# Side chains at the interface of a minibinder and a Spo0A domain protein

The surface covered by this binder was mostly helical, with small and hydrophobic side chains lying among polar ones and a few loop residues completing the site. It belonged to a Lachnospiraceae protein containing a sporulation initiation factor Spo0A C-terminal domain. The 86-residue minibinder met it with three strands and several loops.

Target sequence: MSPEHNAIRHLLMSLGATPNYIGFRYTVHALSLSLEQDERLTHVSKYLYPDIASHYHTTYMAVERDIRTLISVIWRNNPQLMHELAGHELKQKPTTAQFLSILTVYLSASEP

Starting binder: SREERRRAARRLLEALSRELPPDRELGALYVFQFGAAPFVGVAPAYRDDPEVQRALRRARRLAAEYGFEPPPGSPPEPSVLRLVPR

Predicted starting complex, target first:
């Protein structure tokens, strides 16, 4: 397990996500890809989710749904941390694309 | 230099791991690193635990000794303590 994956996992756990959610591993994978190639965030349905779905032998729709479910858990249990990571108050639960962008930007800003 | 900052971050990470109790690290606190930045995350169930908040304040003080601080605008009682070079 790479140090990058370990950090992503711990950040998600701080948000109240746990590995028992199917969307957890999809989200770790999605963030890893986004940190490598930022442009993948502009077209999540066209590039990011299909790549994850191929890797895990599932569908784009299942990947998106399972990530969305994880976000709902996070939003219910720790919305304050989402505001902190975004750097401003979020008016509503983020979409999957918004969530991934917030975390990618936050983690990228931790590099010099 | 960038390499000097990375070495300092690793030393701080080691110090944080020693100073925070293992049982808290296993259940309440997560000490980790992304790139050159050390982090201390808090399990949501322990967010309001006085001992956990005291440990976070101690971690912040220890970080200052190593030349690290939370970014400007960080809340006084954060859910994740991100530490950056001063």
């Amino acid at each position: 397990m790479s140090p990058e994956h370990n950090a992503i996992r711990h950040l998600l756990m701080s948000l109240g996500a746990t590995p028992n959610y199917i969307g957890f591993r999809y989200t770790v994978h999605a963030l890893s890809l986004s940190l490598e190639q930022d442009e993948r965030l502009t077209h999540v349905s066209k590039y990011l989710y299909p790549d994850i779905a191929s890797h895990y032998h599932t569908t784009y729709m299942a990947v998106e749904r399972d990530i969305r479910t994880l976000i709902s858990v996070i939003w219910r249990n720790n919305p304050q941390l989402m505001h902190e990571l975004a750097g401003h108050e979020l008016k509503q639960k983020p979409t999957t694309a918004q969530f991934l962008s917030i975390l990618t930007v936050y983690l990228s800003a931790s590099e010099p | 230099s960038r390499e000097e900052r990375r070495r300092a971050a690793r030393r701080l990470l080691e110090a944080l791991s020693r100073e925070l109790p293992p049982d808290r690290e296993l259940g309440a606190l997560y000490v980790f690193q992304f790139g050159a930045a050390p982090f201390v995350g808090v399990a949501p169930a322990y967010r309001d635990d006085p001992e956990v908040q005291r440990a976070l304040r101690r971690a912040r003080r220890l970080a200052a000794e190593y030349g690290f601080e939370p970014p400007p605008g960080s809340p006084p009682e954060p859910s994740v303590l991100r530490l950056v070079p001063r």

All structures and binding outcomes here were computed predictions, not measurements. Each design carried two binder substitutions and was compared with the working design, the best one up to that point.

## 1. Arg2 to Val and Phe39 to Val

Changing Arg2 to Val and Phe39 to Val greatly lowered predicted affinity relative to the starting binder. No reliable binding arrangement emerged. Phe39, on the second strand, had rested against target Tyr106 and Ser110, while Arg2, in the first helix, had only grazed target Pro112. Valine may have been too short to replace the ring.

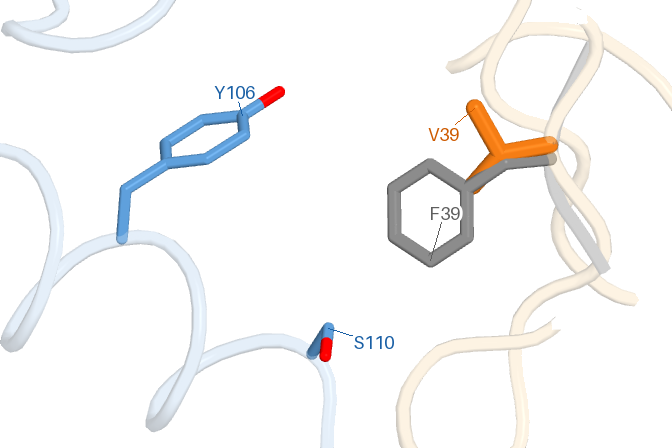
Phe39 to Val, with the old side chain in gray, the new one in orange, and target Tyr106 and Ser110 in blue. In every panel, a dashed line is a polar contact in that particular model; a bond that most other predictions lack is treated as absent in the text.

## 2. Arg2 to Glu and Pro44 to Asp

Engineered into the working design, Arg2 to Glu and Pro44 to Asp loosened predicted binding. The complex could not be modelled with confidence. Pro44 had lain in a loop against target Ser14 and Gly16. Aspartate there would have freed the backbone and brought a charge to an uncharged patch, either of which might have been costly.

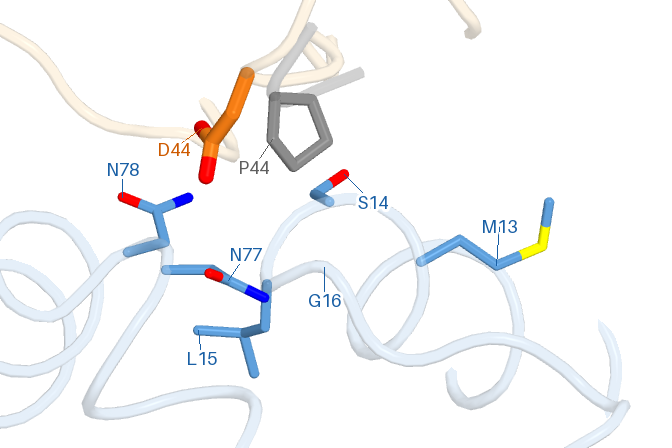
Pro44 to Asp, overlaid on the earlier pose, near target Ser14, Gly16 and Asn78.

## 3. Asp23 to Leu and Arg47 to Lys

With Asp23 to Leu and Arg47 to Lys, the binder was predicted to hold the target far more firmly, and this became the working design. Loop residue Arg47 had hydrogen-bonded to target Asn78, whereas lysine only brushed target Asn77 and Asn78. Position 23, in the second helix, made no lasting contact in either form. Binder Tyr30 gained packing against target Ser14, but the contacts did not readily explain so large a gain.

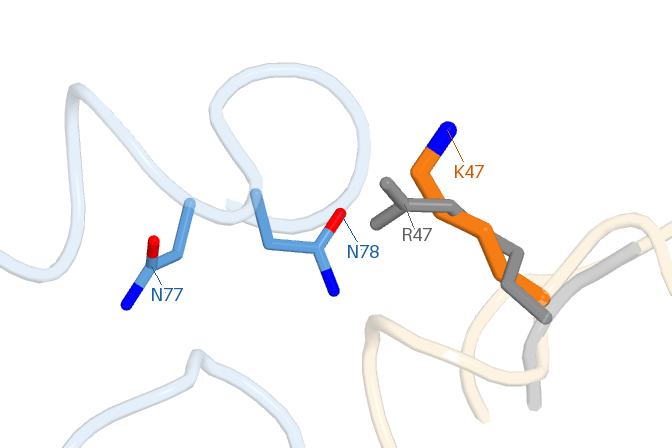
Arg47 to Lys beside target Asn77 and Asn78.

## 4. Ala45 to Pro and Ser79 to Glu

With Ala45 to Pro and Ser79 to Glu, predicted affinity rose, and both loop substitutions were carried forward. Glu79 gave up serine's side-chain hydrogen bond to target Glu84 but kept the backbone one, along with packing on target Leu81. It also reached target Gln80 and hydrogen-bonded to target Asn78.

Binder Lys47 now bonded to that asparagine too, and binder Val80 gained a backbone hydrogen bond to target Glu84. Position 45 stayed off the interface, though proline may have stiffened its loop.

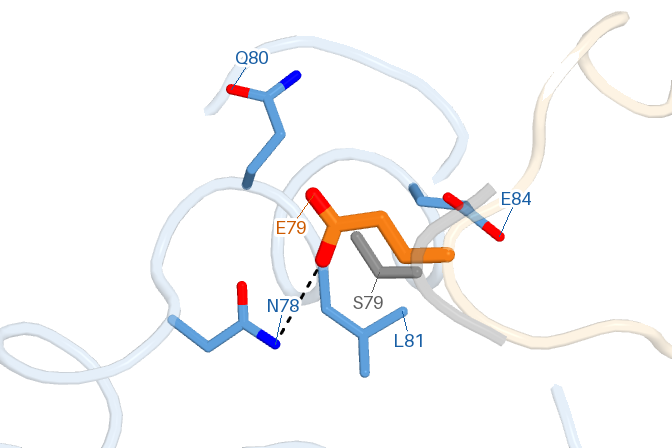
Ser79 to Glu among target Asn78, Gln80, Leu81 and Glu84.

## 5. Tyr30 to Ile and Lys47 to Thr

Under Tyr30 to Ile and Lys47 to Thr, the modelled interface became much weaker, and the binder's placement was uncertain. Tyr30, on the first strand, had covered target His10, Met13 and Ser14, and Lys47 had bonded to target Asn78. The shorter, branched replacements probably lacked the reach for these contacts.

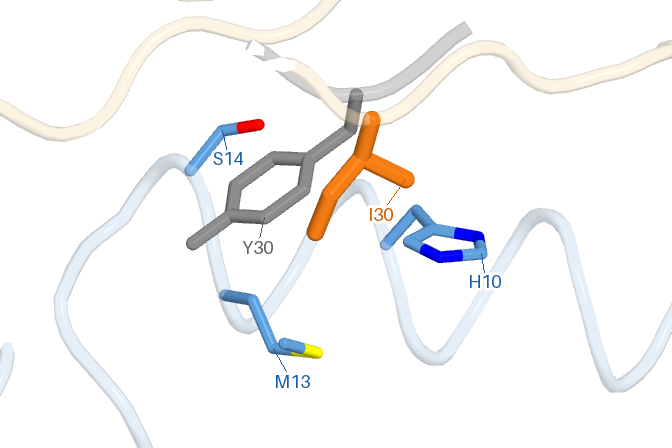
Tyr30 to Ile, overlaid on the earlier pose, with target His10, Met13 and Ser14.

## 6. Tyr30 to Thr and Gly41 to Ala

Tyr30 to Thr and Gly41 to Ala appeared highly unfavorable to predicted binding. Thr30 kept target His10 but lost Met13 and Ser14, suggesting that a broad ring was needed to span them. Position 41, on the second strand, skimmed target Ser14 as before. Other losses included binder Pro44's packing on target Gly16 and binder Glu79's on target Gln80.

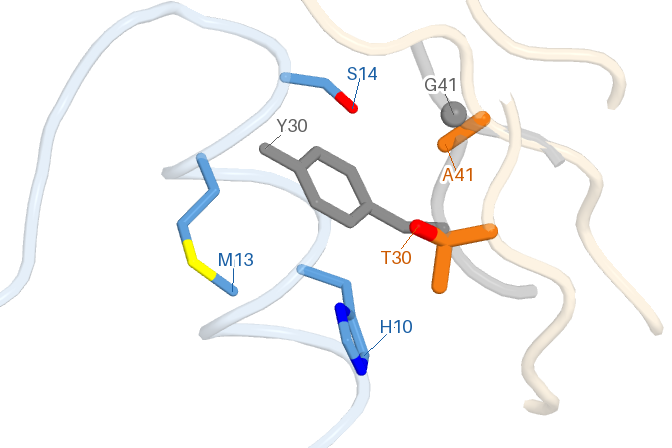
Tyr30 to Thr and Gly41 to Ala near target His10, Met13 and Ser14.

## 7. Ala36 to Leu and Pro78 to Arg

The loop substitutions Ala36 to Leu and Pro78 to Arg sharply lowered predicted affinity. Leu36 leaned on target Pro112 in place of alanine's backbone hydrogen bond to target Glu111, and Arg78 lost proline's faint contact with target Glu84. Binder Arg6's salt bridge to target Glu111 also disappeared, as did binder Lys47's bond to target Asn78. The new packing apparently could not repay these polar losses.

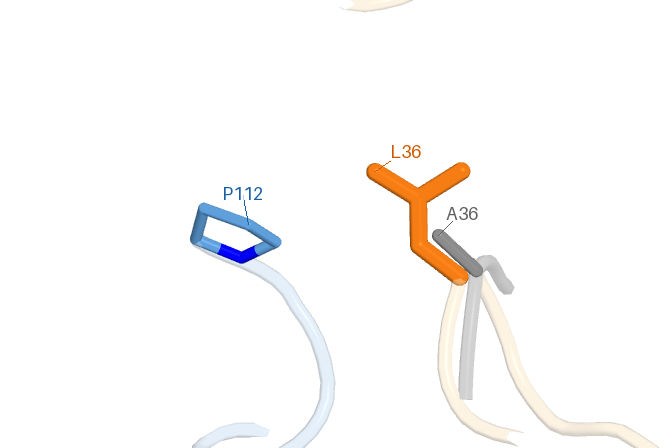
Ala36 to Leu beside target Pro112.

## 8. Gln33 to Ile and Pro44 to Leu

Introduced into the working design, Gln33 to Ile and Pro44 to Leu greatly loosened predicted binding, leaving no dependable pose. Gln33, on the first strand, had made only glancing contact with target Pro3 and Ala7. Since both aspartate and leucine at position 44 accompanied losses, proline's compact, rigid ring may have been what suited target Ser14 and Gly16.

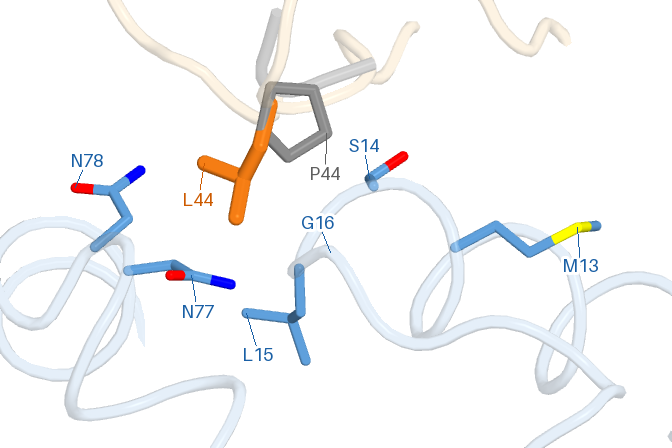
Pro44 to Leu near target Ser14, Gly16 and Asn78.

## 9. Phe32 to Ile and Lys47 to Leu

With Phe32 to Ile and Lys47 to Leu, the binder was expected to hold the target far less firmly. It could not be placed reliably. Phe32, on the first strand, had nestled against target Ala7, His10 and Leu11. Isoleucine kept the hydrophobicity without the flat ring, and leucine could not donate lysine's hydrogen bond to target Asn78, so either might have been responsible.

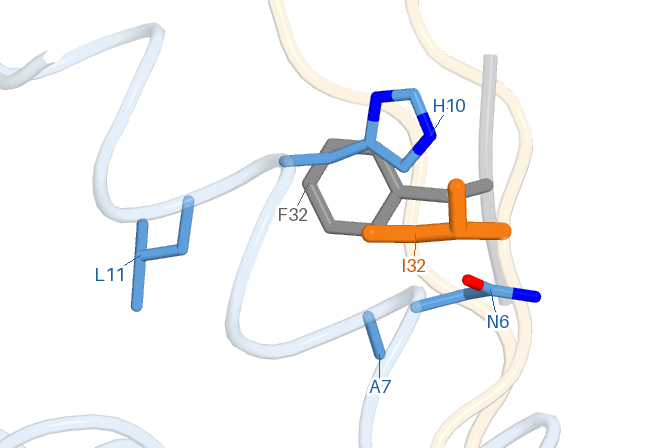
Phe32 to Ile among target Asn6, Ala7, His10 and Leu11.

## 10. Tyr30 to Leu and Gln33 to Glu

With Tyr30 to Leu and Gln33 to Glu, computed affinity fell steeply, and no convincing complex formed. Leucine, like isoleucine and threonine, seemed a poor substitute for the ring lying over target His10, Met13 and Ser14. The new negative charge at binder position 33, on the fringe of the interface, may also have contributed.

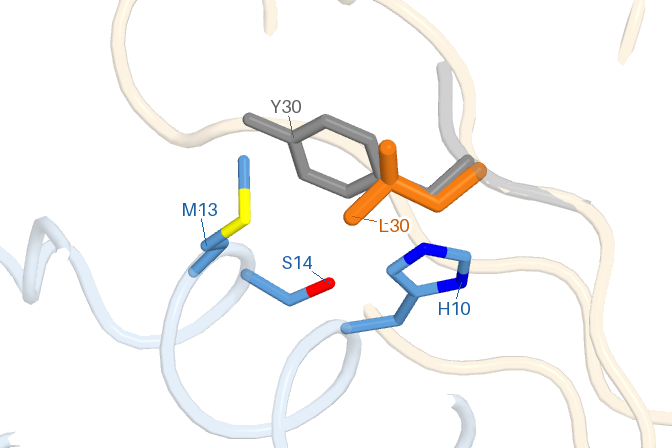
Tyr30 to Leu beside target His10, Met13 and Ser14.

## 11. Phe34 to Val and Val80 to Leu

Under Phe34 to Val and Val80 to Leu, the predicted interface became far weaker. Phe34, on the first strand, had bridged target Glu4, Ala7, Leu35 and Leu107, whereas valine reached only target Leu107 and Ser110, probably leaving a hydrophobic patch underfilled. On the third strand, Leu80 kept target Leu81 and added Tyr106, but lost the backbone hydrogen bond to target Glu84. Binder Arg6 and Lys47 also lost their polar contacts.

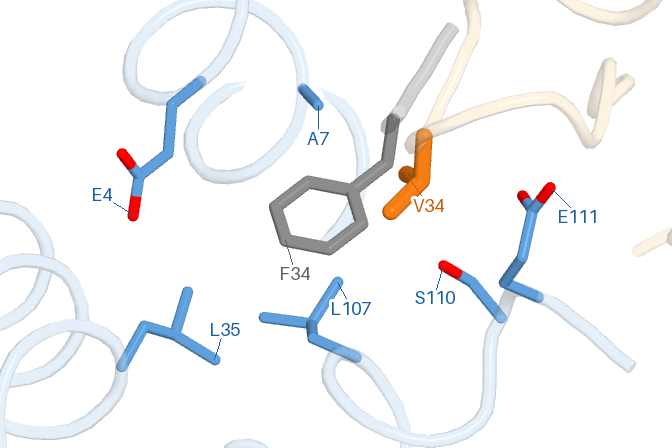
Phe34 to Val among target Glu4, Ala7, Leu35, Leu107 and Ser110.

## 12. Phe34 to Glu and Glu79 to Leu

Phe34 to Glu and Glu79 to Leu seemed strongly unfavorable to modelled binding, and the pose was unresolved. Burying glutamate beside target Leu35 and Leu107, close to the acidic target Glu4, would likely have been costly. Leucine at binder position 79 also had no side-chain group to hydrogen-bond with target Asn78.

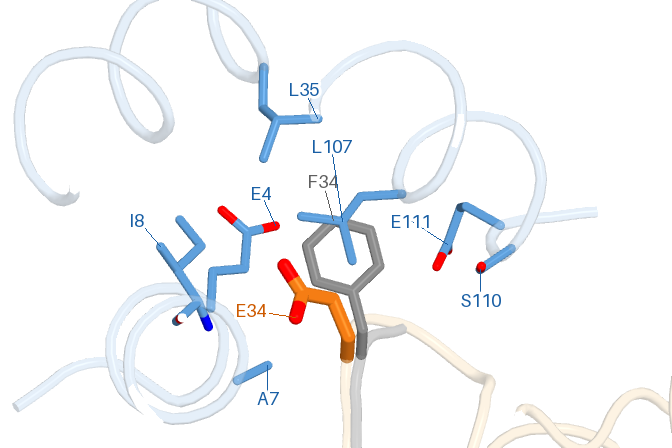
Phe34 to Glu, overlaid on the earlier pose, among target Glu4, Ala7, Leu35 and Leu107.

## 13. Phe39 to His and Glu79 to Pro

Changing Phe39 to His and Glu79 to Pro greatly lowered predicted affinity. His39 traded packing on target Tyr106 and Ser110 for a hydrogen bond to that tyrosine. Pro79 lay against target Leu81 and Glu84 but lost the hydrogen bonds to target Asn78 and Glu84, plausibly because proline lacks both a polar side chain and a backbone NH. Binder Ala36, Lys47 and Val80 lost hydrogen bonds as well.

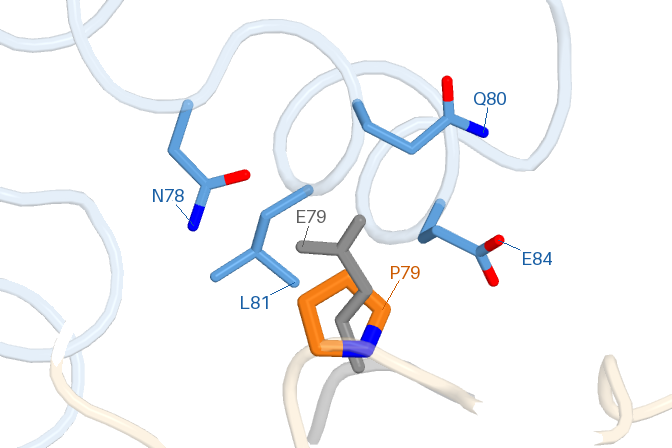
Glu79 to Pro near target Asn78, Gln80, Leu81 and Glu84.

## 14. Glu79 to Ile and Arg82 to Lys

Built into the working design, Glu79 to Ile and Arg82 to Lys loosened predicted binding. Ile79 retained the packing and the backbone bond to target Glu84, but not the bond to target Asn78. On the third strand, Lys82 still bonded to the backbone of target Tyr106, yet merely rested against target Ser110, to which arginine had hydrogen-bonded. Binder Lys47 and Val80 also lost bonds, so a thinner polar network was a plausible cause.

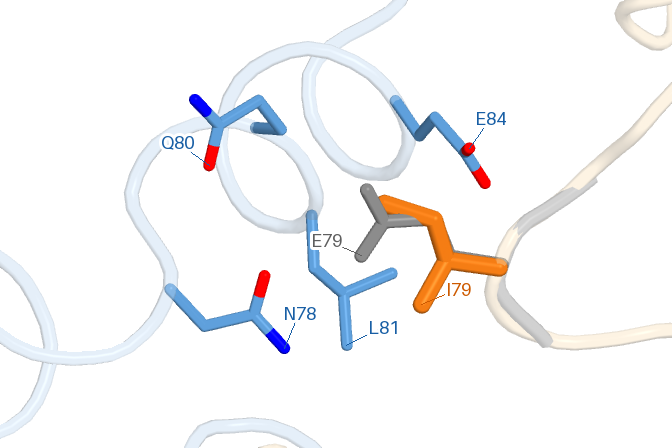
Glu79 to Ile with target Asn78, Gln80, Leu81 and Glu84.

## 15. Pro22 to Gly and Val80 to Ile

With Pro22 to Gly and Val80 to Ile, the binder was predicted to hold the target more firmly, and this became the working design. Ile80 stayed against target Leu81 without valine's backbone bond to target Glu84, while binder Glu79 gained packing on that glutamate. Position 22, in the second helix, had no stable contact before or after. Isoleucine's extra carbon may have improved the fit, but the contacts left the cause unclear.

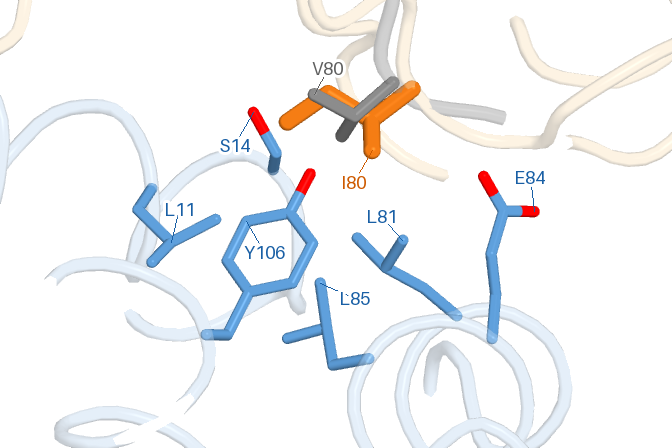
Val80 to Ile among target Leu81, Glu84, Leu85 and Tyr106.

## 16. Tyr30 to Thr and Pro45 to Ala

With Tyr30 to Thr and Pro45 to Ala, predicted affinity fell sharply. Thr30 again held only target His10, and binder Phe32 lost target Leu11. Position 45 remained off the interface. The resemblance to design 6, which had a different second substitution, pointed toward the missing tyrosine without isolating it.

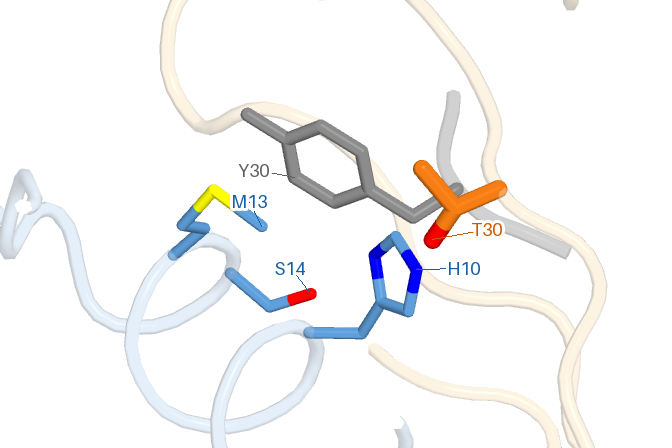
Tyr30 to Thr beside target His10, Met13 and Ser14.

## 17. Arg2 to Tyr and Phe32 to Gln

Under Arg2 to Tyr and Phe32 to Gln, the computed interface became much weaker, with no trustworthy pose. In the working design, Arg2 by now formed a salt bridge with target Glu111, which neutral tyrosine could not reproduce. Glutamine, like isoleucine earlier, probably failed to match the ring's fit against target Ala7, His10 and Leu11.

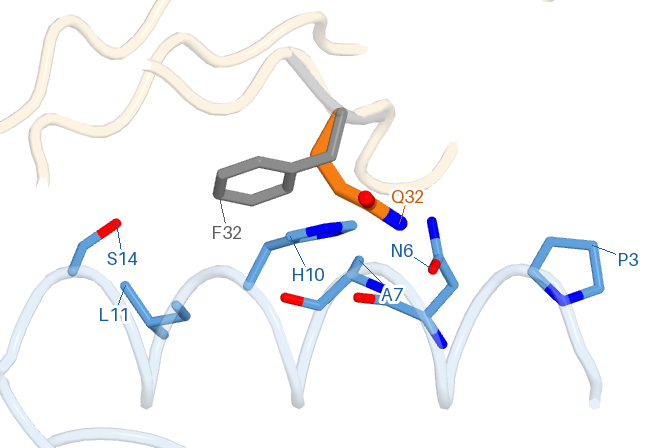
Phe32 to Gln, overlaid on the earlier pose, near target Ala7, His10 and Leu11.

## 18. Arg2 to Asn and Val42 to Glu

Arg2 to Asn and Val42 to Glu appeared very unfavorable to predicted binding, and the binder's position could not be settled. Asparagine lacked the charge to pair with target Glu111. Val42, on the second strand, had only lightly touched target Ser14, but glutamate might have put an unpaired charge near the target or destabilized the strand.

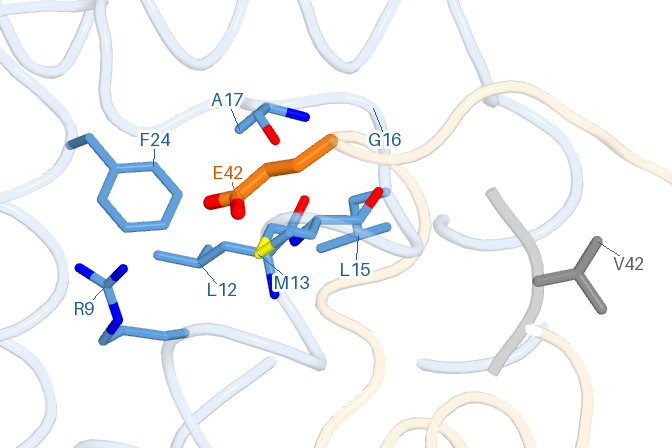
Val42 to Glu, overlaid on the earlier pose, near target Met13, Gly16 and Phe24.

## What the target wanted from a binder

Design 15 was the best overall, with far stronger predicted binding than the start. It carried Pro22 to Gly, Asp23 to Leu, Ala45 to Pro, Arg47 to Lys, Ser79 to Glu and Val80 to Ile, and its interface was modelled with confidence.

Final binder: SREERRRAARRLLEALSRELPGLRELGALYVFQFGAAPFVGVAPPYKDDPEVQRALRRARRLAAEYGFEPPPGSPPEPEILRLVPR

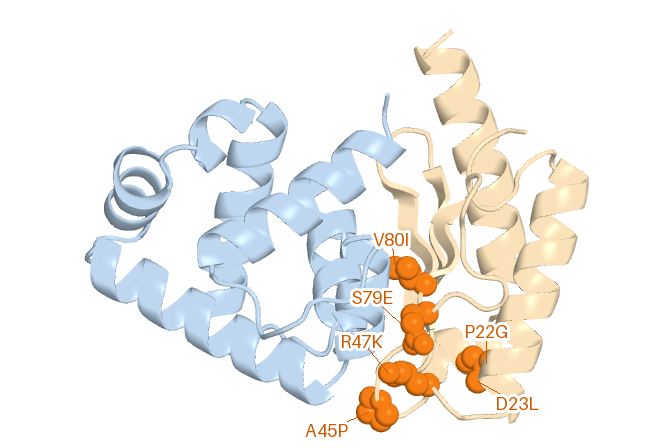
The final complex, with the target in pale blue, the binder in pale orange and side chains that differ from the start as orange spheres.

Because substitutions came in pairs, preferences at single positions remained inferences. The predictions favored an aromatic core on the binder's strands: Tyr30 over target His10, Met13 and Ser14; Phe32 against target Ala7, His10 and Leu11; Phe34 reaching target Leu35 and Leu107; and Phe39 on target Tyr106 and Ser110.

Around that core, they favored positive binder residues, Arg2 and Arg6, facing target Glu111, and hydrogen-bond donors, Lys47 for target Asn78 and Arg82 for target Tyr106 and Ser110. Near target Leu81, the preferred binder pair was a long, polar Glu79 and a branched, hydrophobic Ile80, while compact Ala36 and Pro44 suited the binder's loops.

The predictions disfavored designs that swapped the aromatic rings for smaller, aliphatic or more polar side chains, placed acids at binder positions 2, 34, 42 or 44, or replaced the polar residues at binder positions 47 and 79 with hydrophobic ones.